The target is a glycerophosphodiester phosphodiesterase family protein from Eubacteriales, possibly a single domain of it. The binder is a 125-residue nanobody.

Target sequence: MKVFAHRGFSYKYPENTLLAFKEALKLDIYGIELDVHKSKDGKLVVIHDEDIKRTFKGNGKVKDYTFEELRNFKCNKEEFENNEDCKIPLLEEVFNLIKDKDIVLNIEIKNDVIDYENIEKDVLDLIKEYNLERKILISSFNHKALEKVKI

Starting nanobody: QVQLVESGGGSVQAGGSLRLSCAASGYTFSDLNVGWFRQAPGKEREGVAALIAIYDFTYYADSVKGRFTVSLDNAKNTVYLQMNSLKPEDTALYYCAATSLERLLNFLPEFYDYWGQGTQVTVSA

Co-folded model of the target and the binder:
Amino acid sequence: MKVFAHRGFSYKYPENTLLAFKEALKLDIYGIELDVHKSKDGKLVVIHDEDIKRTFKGNGKVKDYTFEELRNFKCNKEEFENNEDCKIPLLEEVFNLIKDKDIVLNIEIKNDVIDYENIEKDVLDLIKEYNLERKILISSFNHKALEKVKI
Amino acid sequence: QVQLVESGGGSVQAGGSLRLSCAASGYTFSDLNVGWFRQAPGKEREGVAALIAIYDFTYYADSVKGRFTVSLDNAKNTVYLQMNSLKPEDTALYYCAATSLERLLNFLPEFYDYWGQGTQVTVSA
Repeated sequence: MKVFAHRGFSYKYPENTLLAFKEALKLDIYGIELDVHKSKDGKLVVIHDEDIKRTFKGNGKVKDYTFEELRNFKCNKEEFENNEDCKIPLLEEVFNLIKDKDIVLNIEIKNDVIDYENIEKDVLDLIKEYNLERKILISSFNHKALEKVKI
Repeated sequence: QVQLVESGGGSVQAGGSLRLSCAASGYTFSDLNVGWFRQAPGKEREGVAALIAIYDFTYYADSVKGRFTVSLDNAKNTVYLQMNSLKPEDTALYYCAATSLERLLNFLPEFYDYWGQGTQVTVSA
């Protein structure tokens, strides 16, 4: 059985943060799962919900903020709110964290509620830039892109 | 049920070319992610090339970049692996493999659902 840390070590640490991923890497696990959205300025960001409210102090959609603005929101877990590794990460920051580790990264692209232009290609291009093709599994796509051939 | 059948293997001298074909029945390749894998005797199966058909996006192992090209012929429902500038190190049993579009691209064979029986490629010095 292959064990993935869902949104990192999210039982103990803030989900989908660098801290949760760093702590997951200390475990005897096969991989890490994370979720990707796209910011207003086109950055690939790691967070589960379309809205920041559940996991960060603030309101509104990820797509309506620049990455610089997103980075300023503090996480909702008080003991970690001042931790620099508990801010909304770039996907690229996670790639830098895992590139020298023997780990598989499962990327869920959250393009089924909000239709982010080119997010799938942007993720694939970043994987190619980092030479991570052998370490990455991508799950969940915008079904509209898959369905247009079948209509 | 999906069946994949490879063909086009054979013997060639170093520097030569071969084109492998993978024909599918039961599914269309435009609905699948496709990988080419190879296994030399006594070695583990390794990824060679992969195609995400819906995005026309390809990945290649470093050892074959610039020499191998993967392509899809939708009319024939056939994926090709064009192998140029072949080396003795390319000698292996070559497999075509596929998985659903919901599970995209990697060179990890355990994530591919459908496999052919393989076709032998032998490159002599």

Numbering is sequential along each chain and follows no antibody scheme. The site spans a target helix bearing Glu120, Leu124 and Lys128, a loop containing Glu133 and Arg134, and a strand from Ile136 to Ile138. The binder's CDR2 lies against the helix, while CDR3 meets the loop and strand and reaches target Lys2, Tyr30 and Val104.

All structures and binding outcomes here are computed, not measured. Each step mutates the parent, meaning the best design so far, and is compared with it.

## Step 1: Positions 55, 59 and 106

The binder is changed by Tyr55→Leu, Tyr59→Val and Asn106→Asp, and predicted binding is impaired. In the parent, Tyr55 rests on target Glu120 and Leu124, Tyr59 hydrogen-bonds to the Leu124 backbone, and Asn106 grazes target Glu133. The variant has no reliable pose. Losing the rings or placing an acid near Glu133 could each be responsible. The parent stays.

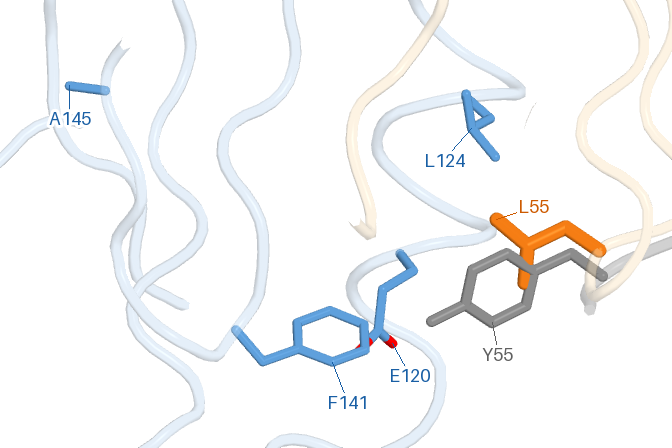
Tyr55→Leu near target Glu120, Leu124 and Phe141, with the old side chain gray, the new one orange and target residues blue. These views use one predicted model apiece and draw its polar contacts as dashes; the discussion ignores those that don't recur across predictions.

## Step 2: Position 108

Leu108→Gly likely disfavors complex formation strongly. The CDR3 leucine packs against target Val104, and without it the binder cannot be placed with confidence. Glycine removes a hydrophobic contact and loosens the backbone, either of which may matter. The mutation is dropped.

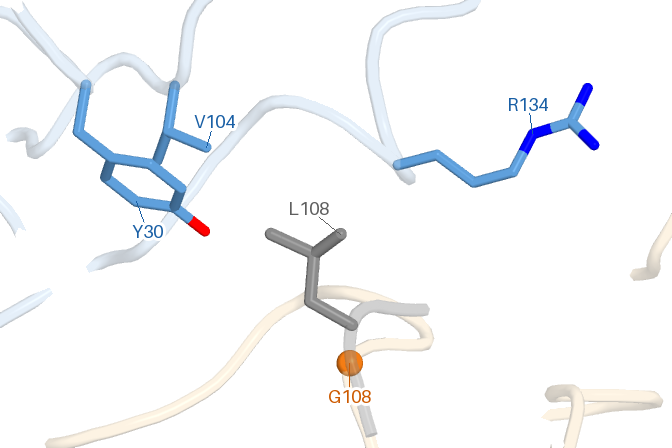
Leu108→Gly near target Tyr30, Val104 and Arg134.

## Step 3: Position 104

Following Leu104→Lys, the modelled complex shows essentially unchanged binding. In CDR3, Leu104 packs on target Ile138 and shares a backbone hydrogen bond with it. Lysine gives up both and leans on target Leu137, while binder Phe111 loses target Tyr30. The lysine's long aliphatic stem may partly compensate. The parent is kept.

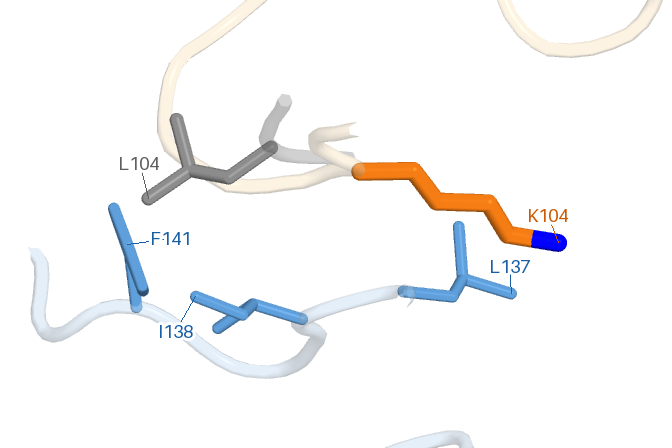
Leu104→Lys near target Leu137, Ile138 and Phe141.

## Step 4: Positions 57, 107 and 110

Incorporating Phe57→Val, Phe107→Tyr and Glu110→Tyr is predicted to reduce affinity sharply. In the parent, Phe57 covers target Leu124, Asp125 and Lys128, Phe107 lies on target Arg134, and Glu110 meets target Lys2 and hydrogen-bonds to Tyr30. No dependable pose emerges with all three disturbed, and their effects cannot be separated. None is retained.

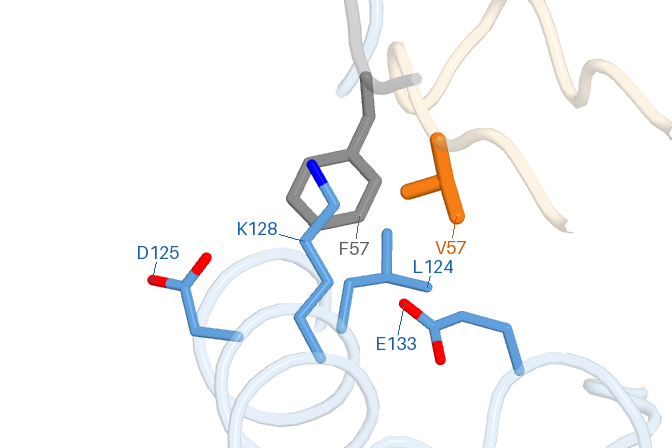
Phe57→Val near target Leu124, Asp125 and Lys128.

## Step 5: Positions 55, 57 and 110

With Tyr55→Trp, Phe57→Ile and Glu110→Gln, binding is expected to fall far below the parent's. The mutations reshape two aromatics on the target helix and remove a negative charge beside target Lys2. The pose is again uncertain. Steps 4 and 5 both alter Phe57 and Glu110, which casts suspicion on those changes without isolating either. The parent stands.

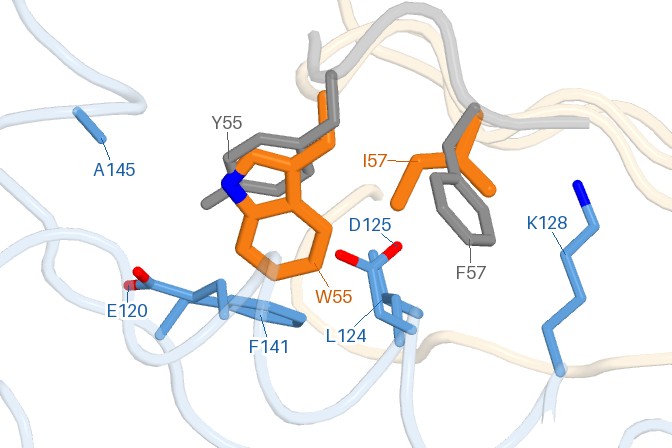
Tyr55→Trp and Phe57→Ile, laid onto the parent's pose, near target Glu120, Leu124, Asp125 and Lys128.

## Step 6: Positions 101, 106 and 111

As a result of Leu101→Gly, Asn106→Leu and Phe111→Trp, predicted affinity increases greatly. Trp111 keeps the phenylalanine's packing on target Tyr30 and Leu137, extends to Lys2 and Phe4, and hydrogen-bonds to Tyr30. Leu106 packs on target Glu133, which asparagine only grazed. Gly101 brushes target Phe141, replacing a leucine with no steady contact.

The pose shifts. Binder Tyr59 gains a hydrogen bond to target Glu133, Phe107 pairs with that residue's backbone, and Leu108 reaches target Ile136. Binder Thr58 loses its backbone bond to target Lys128, and Glu110 leaves target Lys2. The larger indole and added nonpolar surface are plausible contributors, but the credit belongs to the set. This variant becomes the parent.

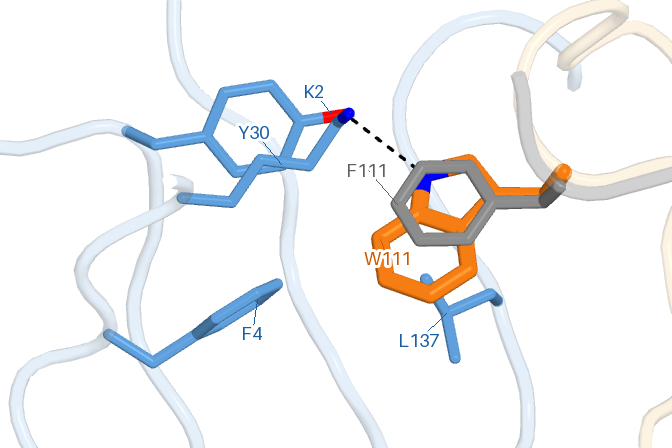
Phe111→Trp near target Lys2, Phe4, Tyr30 and Leu137.

## Step 7: Positions 57, 58 and 103

The binder is changed by Phe57→Leu, Thr58→Ser and Arg103→Tyr, and a large impairment is predicted. Tyr103 packs on target Leu137, Ser139 and Ala145 and bonds to the Ala145 backbone, where arginine only skimmed Ile138. However, Leu57 loses the phenylalanine's packing on target Leu124 and Lys128, Ser58 makes no steady contact, and the shifted pose takes binder Leu108 off target Ile136. The gains apparently do not cover the losses, and the set is discarded.

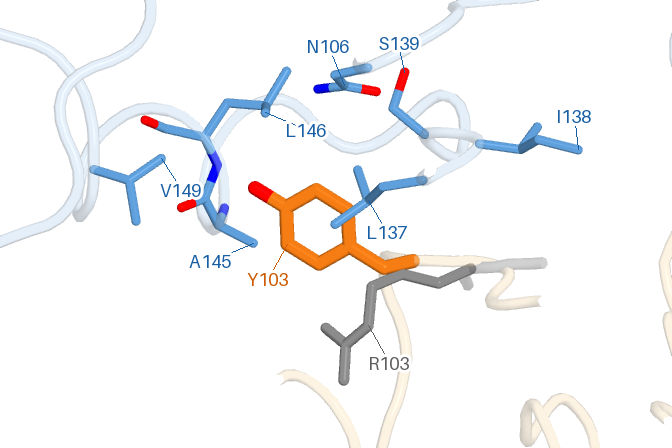
Arg103→Tyr near target Leu137, Ser139 and Ala145.

## Step 8: Positions 54, 104 and 108

Together, Ile54→Leu, Leu104→Phe and Leu108→Asp likely disfavor complex formation heavily. Position 54 has no steady contact before or after. Phe104 loses the packing and backbone bond with target Ile138. Asp108 abandons the leucine's patch of target Val104, Arg134, Ile136 and Leu137, and the shifted pose breaks binder Phe107's backbone bond to target Glu133. A carboxylate seems ill suited to this largely nonpolar patch, though it is not tested alone. The parent remains.

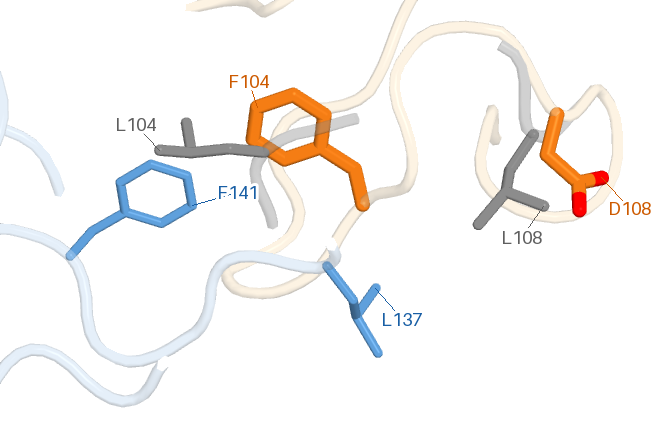
Leu104→Phe and Leu108→Asp, with the parent laid onto the new pose, near target Leu137 and Phe141.

## Step 9: Position 105

Following Leu105→Pro, the modelled complex shows improved binding. Leucine packs on target Leu137, whereas proline only skims Glu133, Ile136 and Leu137. In CDR2, Phe57 gains target Lys121 and Asp125 and Thr58 regains its backbone bond to Lys128, although Tyr59 loses its bond to Glu133. Since local packing decreases, the benefit may come from proline holding CDR3 in a suitable shape. Pro105 is carried forward.

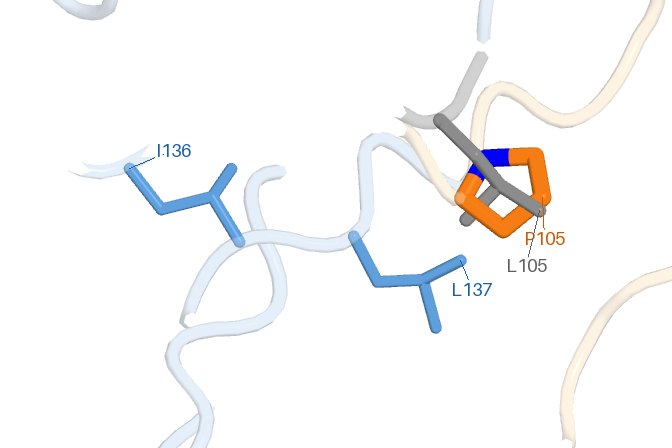
Leu105→Pro near target Ile136 and Leu137.

## Step 10: Position 59

Incorporating Tyr59→Phe is predicted to boost affinity. The CDR2 ring still packs on target Leu124, Ile127, Lys128 and Glu133, but the hydrogen bond to the Leu124 backbone is gone. Contact with target Lys121 passes from binder Phe57 to Tyr55. The ring appears to be what counts, and the hydroxyl's bond may not repay the cost of shedding water. Phe59 joins the parent.

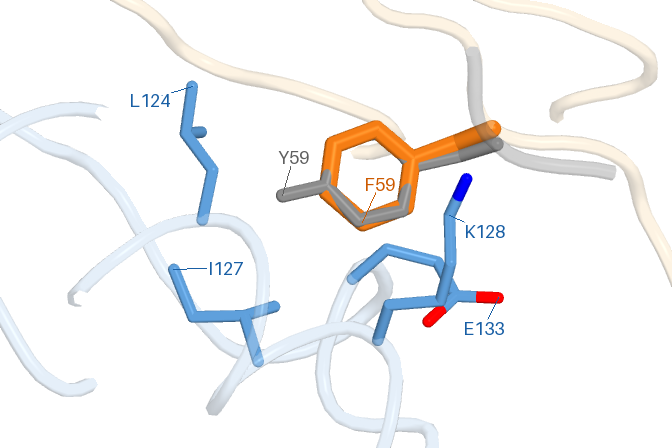
Tyr59→Phe near target Leu124, Ile127, Lys128 and Glu133.

## Step 11: Position 108

For the Leu108→Tyr variant, binding is expected to decrease relative to the parent. Tyrosine keeps the leucine's contacts with target Val104 and Arg134 through Leu137 and adds a hydrogen bond to the Arg134 backbone. Salt bridges appear elsewhere, but binder Arg103 leaves target Leu137, Leu106 leaves Ile127, and Phe107 loses its backbone bond to Glu133. The bulkier ring may unseat its CDR3 neighbors. Leucine stays.

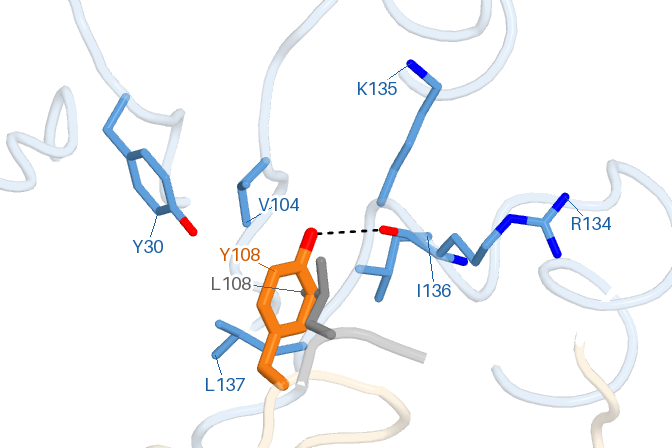
Leu108→Tyr near target Val104, Arg134, Ile136 and Leu137.

## Step 12: Position 55

As a result of Tyr55→Asp, predicted affinity drops steeply. Tyrosine packs on target Glu120, Lys121 and Phe141, while aspartate makes no steady contact. The pose shifts, taking binder Phe57 off target Asp125 and Lys128 and Phe59 off Ile127. The ring probably helps seat CDR2, and repulsion from Glu120 may add to the loss. The parent is unchanged.

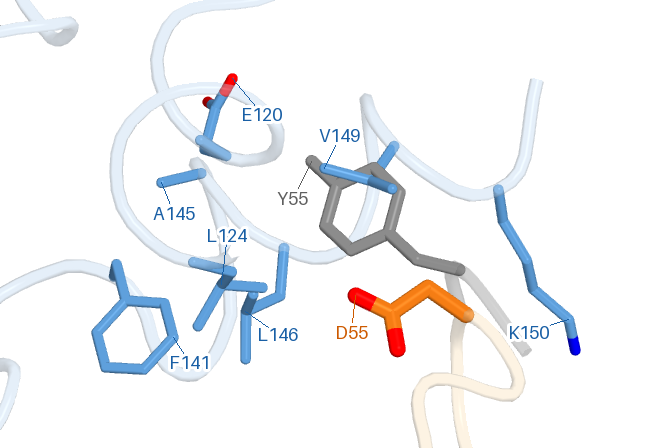
Tyr55→Asp near target Glu120, Leu124 and Phe141.

## Step 13: Position 54

The binder is changed by Ile54→Leu, with no net effect predicted. Isoleucine only brushes target Phe141, and leucine has no steady contact. Elsewhere, binder Glu46 forms a salt bridge with target Arg134, and Phe57 replaces Tyr55 on target Lys121. This CDR2 position seems peripheral, suggesting that the loss in step 8 comes from the other mutations. Ile54 is kept.

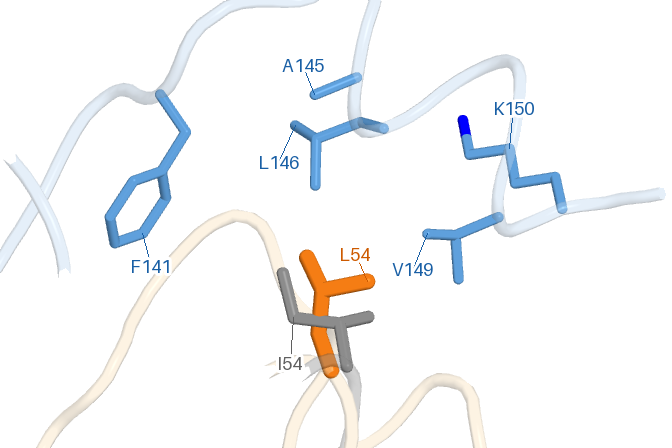
Ile54→Leu near target Phe141, Ala145 and Leu146.

## Step 14: Position 106

Leu106→Phe likely disfavors complex formation. Phenylalanine retains the leucine's contacts with target Ile127, Glu133 and Ile136 and adds Leu124 and Ile138, while binder Phe57 trades target Lys128 for Lys121. The extra contacts alone do not explain a loss, but the ring may crowd the space between helix and strand. Leu106 remains.

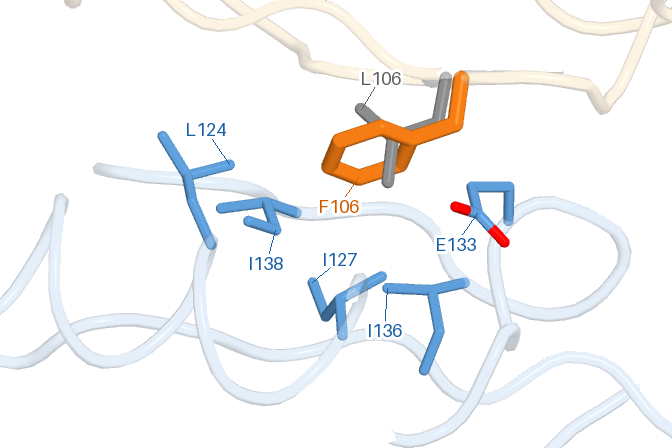
Leu106→Phe near target Leu124, Ile127, Ile136 and Ile138.

## Step 15: Position 104

Following Leu104→Val, the modelled complex binds about as well as the parent. Valine preserves the backbone bond with target Ile138 and the packing on Ile138 and Phe141. Taken with the lysine result, this suggests that the position tolerates some variety in its side chain. The parent keeps leucine.

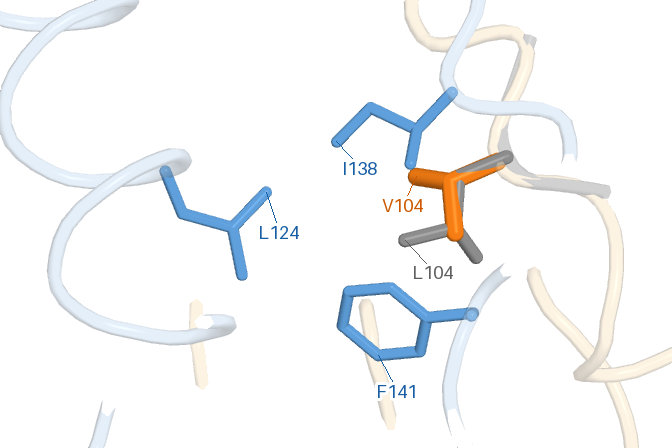
Leu104→Val near target Leu124, Ile138 and Phe141.

## Step 16: Position 107

Incorporating Phe107→Gly is predicted to reduce affinity. The backbone bond to target Glu133 survives, but the packing on Glu133 and Arg134 disappears. Several CDR2 contacts with the helix also lapse, despite a new salt bridge from binder Glu46 to target Arg134. A flat ring against arginine is often favorable, and its removal probably accounts for part of the loss. The mutation is set aside.

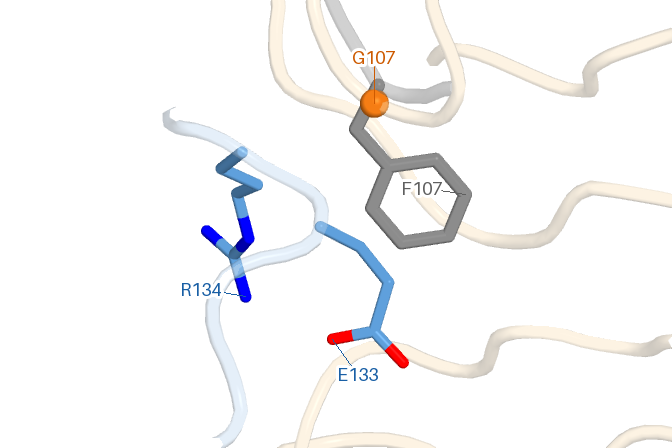
Phe107→Gly near target Glu133 and Arg134.

## Step 17: Position 55

With Tyr55→Lys, binding is expected to decrease greatly relative to the parent. Lysine forms a salt bridge with target Glu120 and packs on Phe141 and Asn142, but lacks the tyrosine's contact with Lys121. Binder Phe57 loses target Asp125 and Lys128, and the backbone bond to Lys128 moves from binder Thr58 to Tyr60. Since both charges fare poorly here, the tyrosine's packing seems more important than pairing with Glu120. Tyr55 stays.

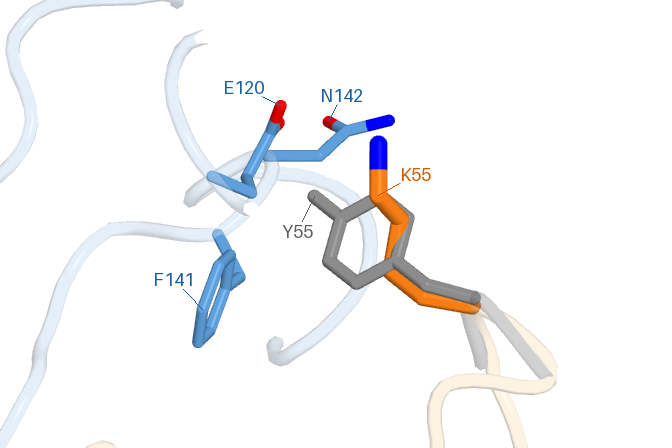
Tyr55→Lys, with the parent laid onto the new pose, near target Glu120, Phe141 and Asn142.

## Step 18: Position 107

As a result of Phe107→Ile, predicted affinity decreases sharply. Isoleucine still packs on target Glu133 and Arg134, but the backbone bond to Glu133 is lost, and binder Tyr55 leaves target Phe141. Glycine keeps that bond and costs less, so branching next to the backbone may disturb the local geometry. The parent is retained.

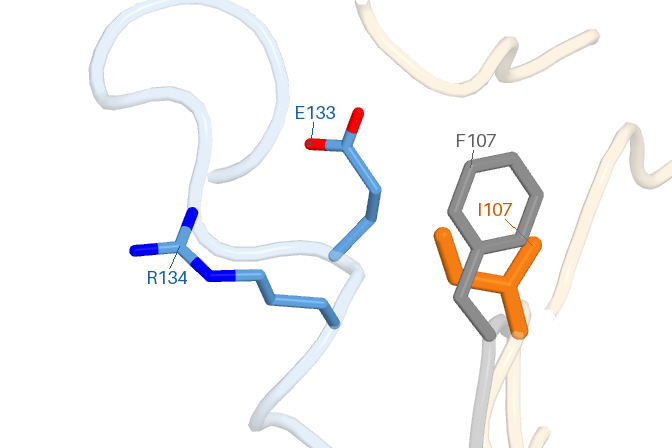
Phe107→Ile near target Glu133 and Arg134.

## The best design

The best design comes from step 10 and carries Tyr59→Phe, Leu101→Gly, Leu105→Pro, Asn106→Leu and Phe111→Trp. It is predicted to bind far better than the starting nanobody, and its interface is modelled with confidence.

Final sequence: QVQLVESGGGSVQAGGSLRLSCAASGYTFSDLNVGWFRQAPGKEREGVAALIAIYDFTFYADSVKGRFTVSLDNAKNTVYLQMNSLKPEDTALYYCAATSGERLPLFLPEWYDYWGQGTQVTVSA

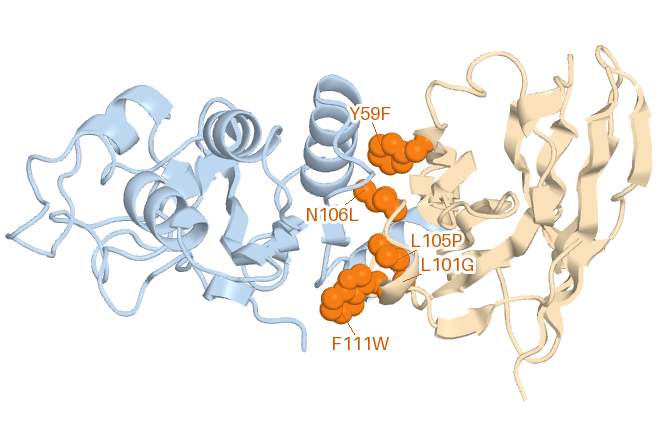
The final complex, with the target pale blue, the binder pale orange and side chains that differ from the start as orange spheres.

## What the target wants

Along the target helix, the predictions favor CDR2 aromatics: Tyr55 by target Glu120, Lys121 and Phe141, Phe57 over Leu124 to Lys128, and Phe59 without a hydroxyl beside Ile127. The case for Phe57 rests only on combined mutations.

In CDR3, they favor backbone pairing with target Glu133, Ile138, Ser140 and Phe141, supported by well-fitted side chains. These are proline at 105, leucine at 106 and 108, and phenylalanine at 107 against target Arg134. Trp111, against target Phe4, Tyr30 and Leu137, is favored as part of a set with Gly101 and Leu106. Binder positions 54 and 104 tolerate modest changes.

The predictions disfavor a charge at binder position 55, the aromatics tried at 106 and 108, glycine at 107 or 108, and isoleucine at 107. An added hydrogen bond or salt bridge is not expected to help when it disrupts the surrounding fit.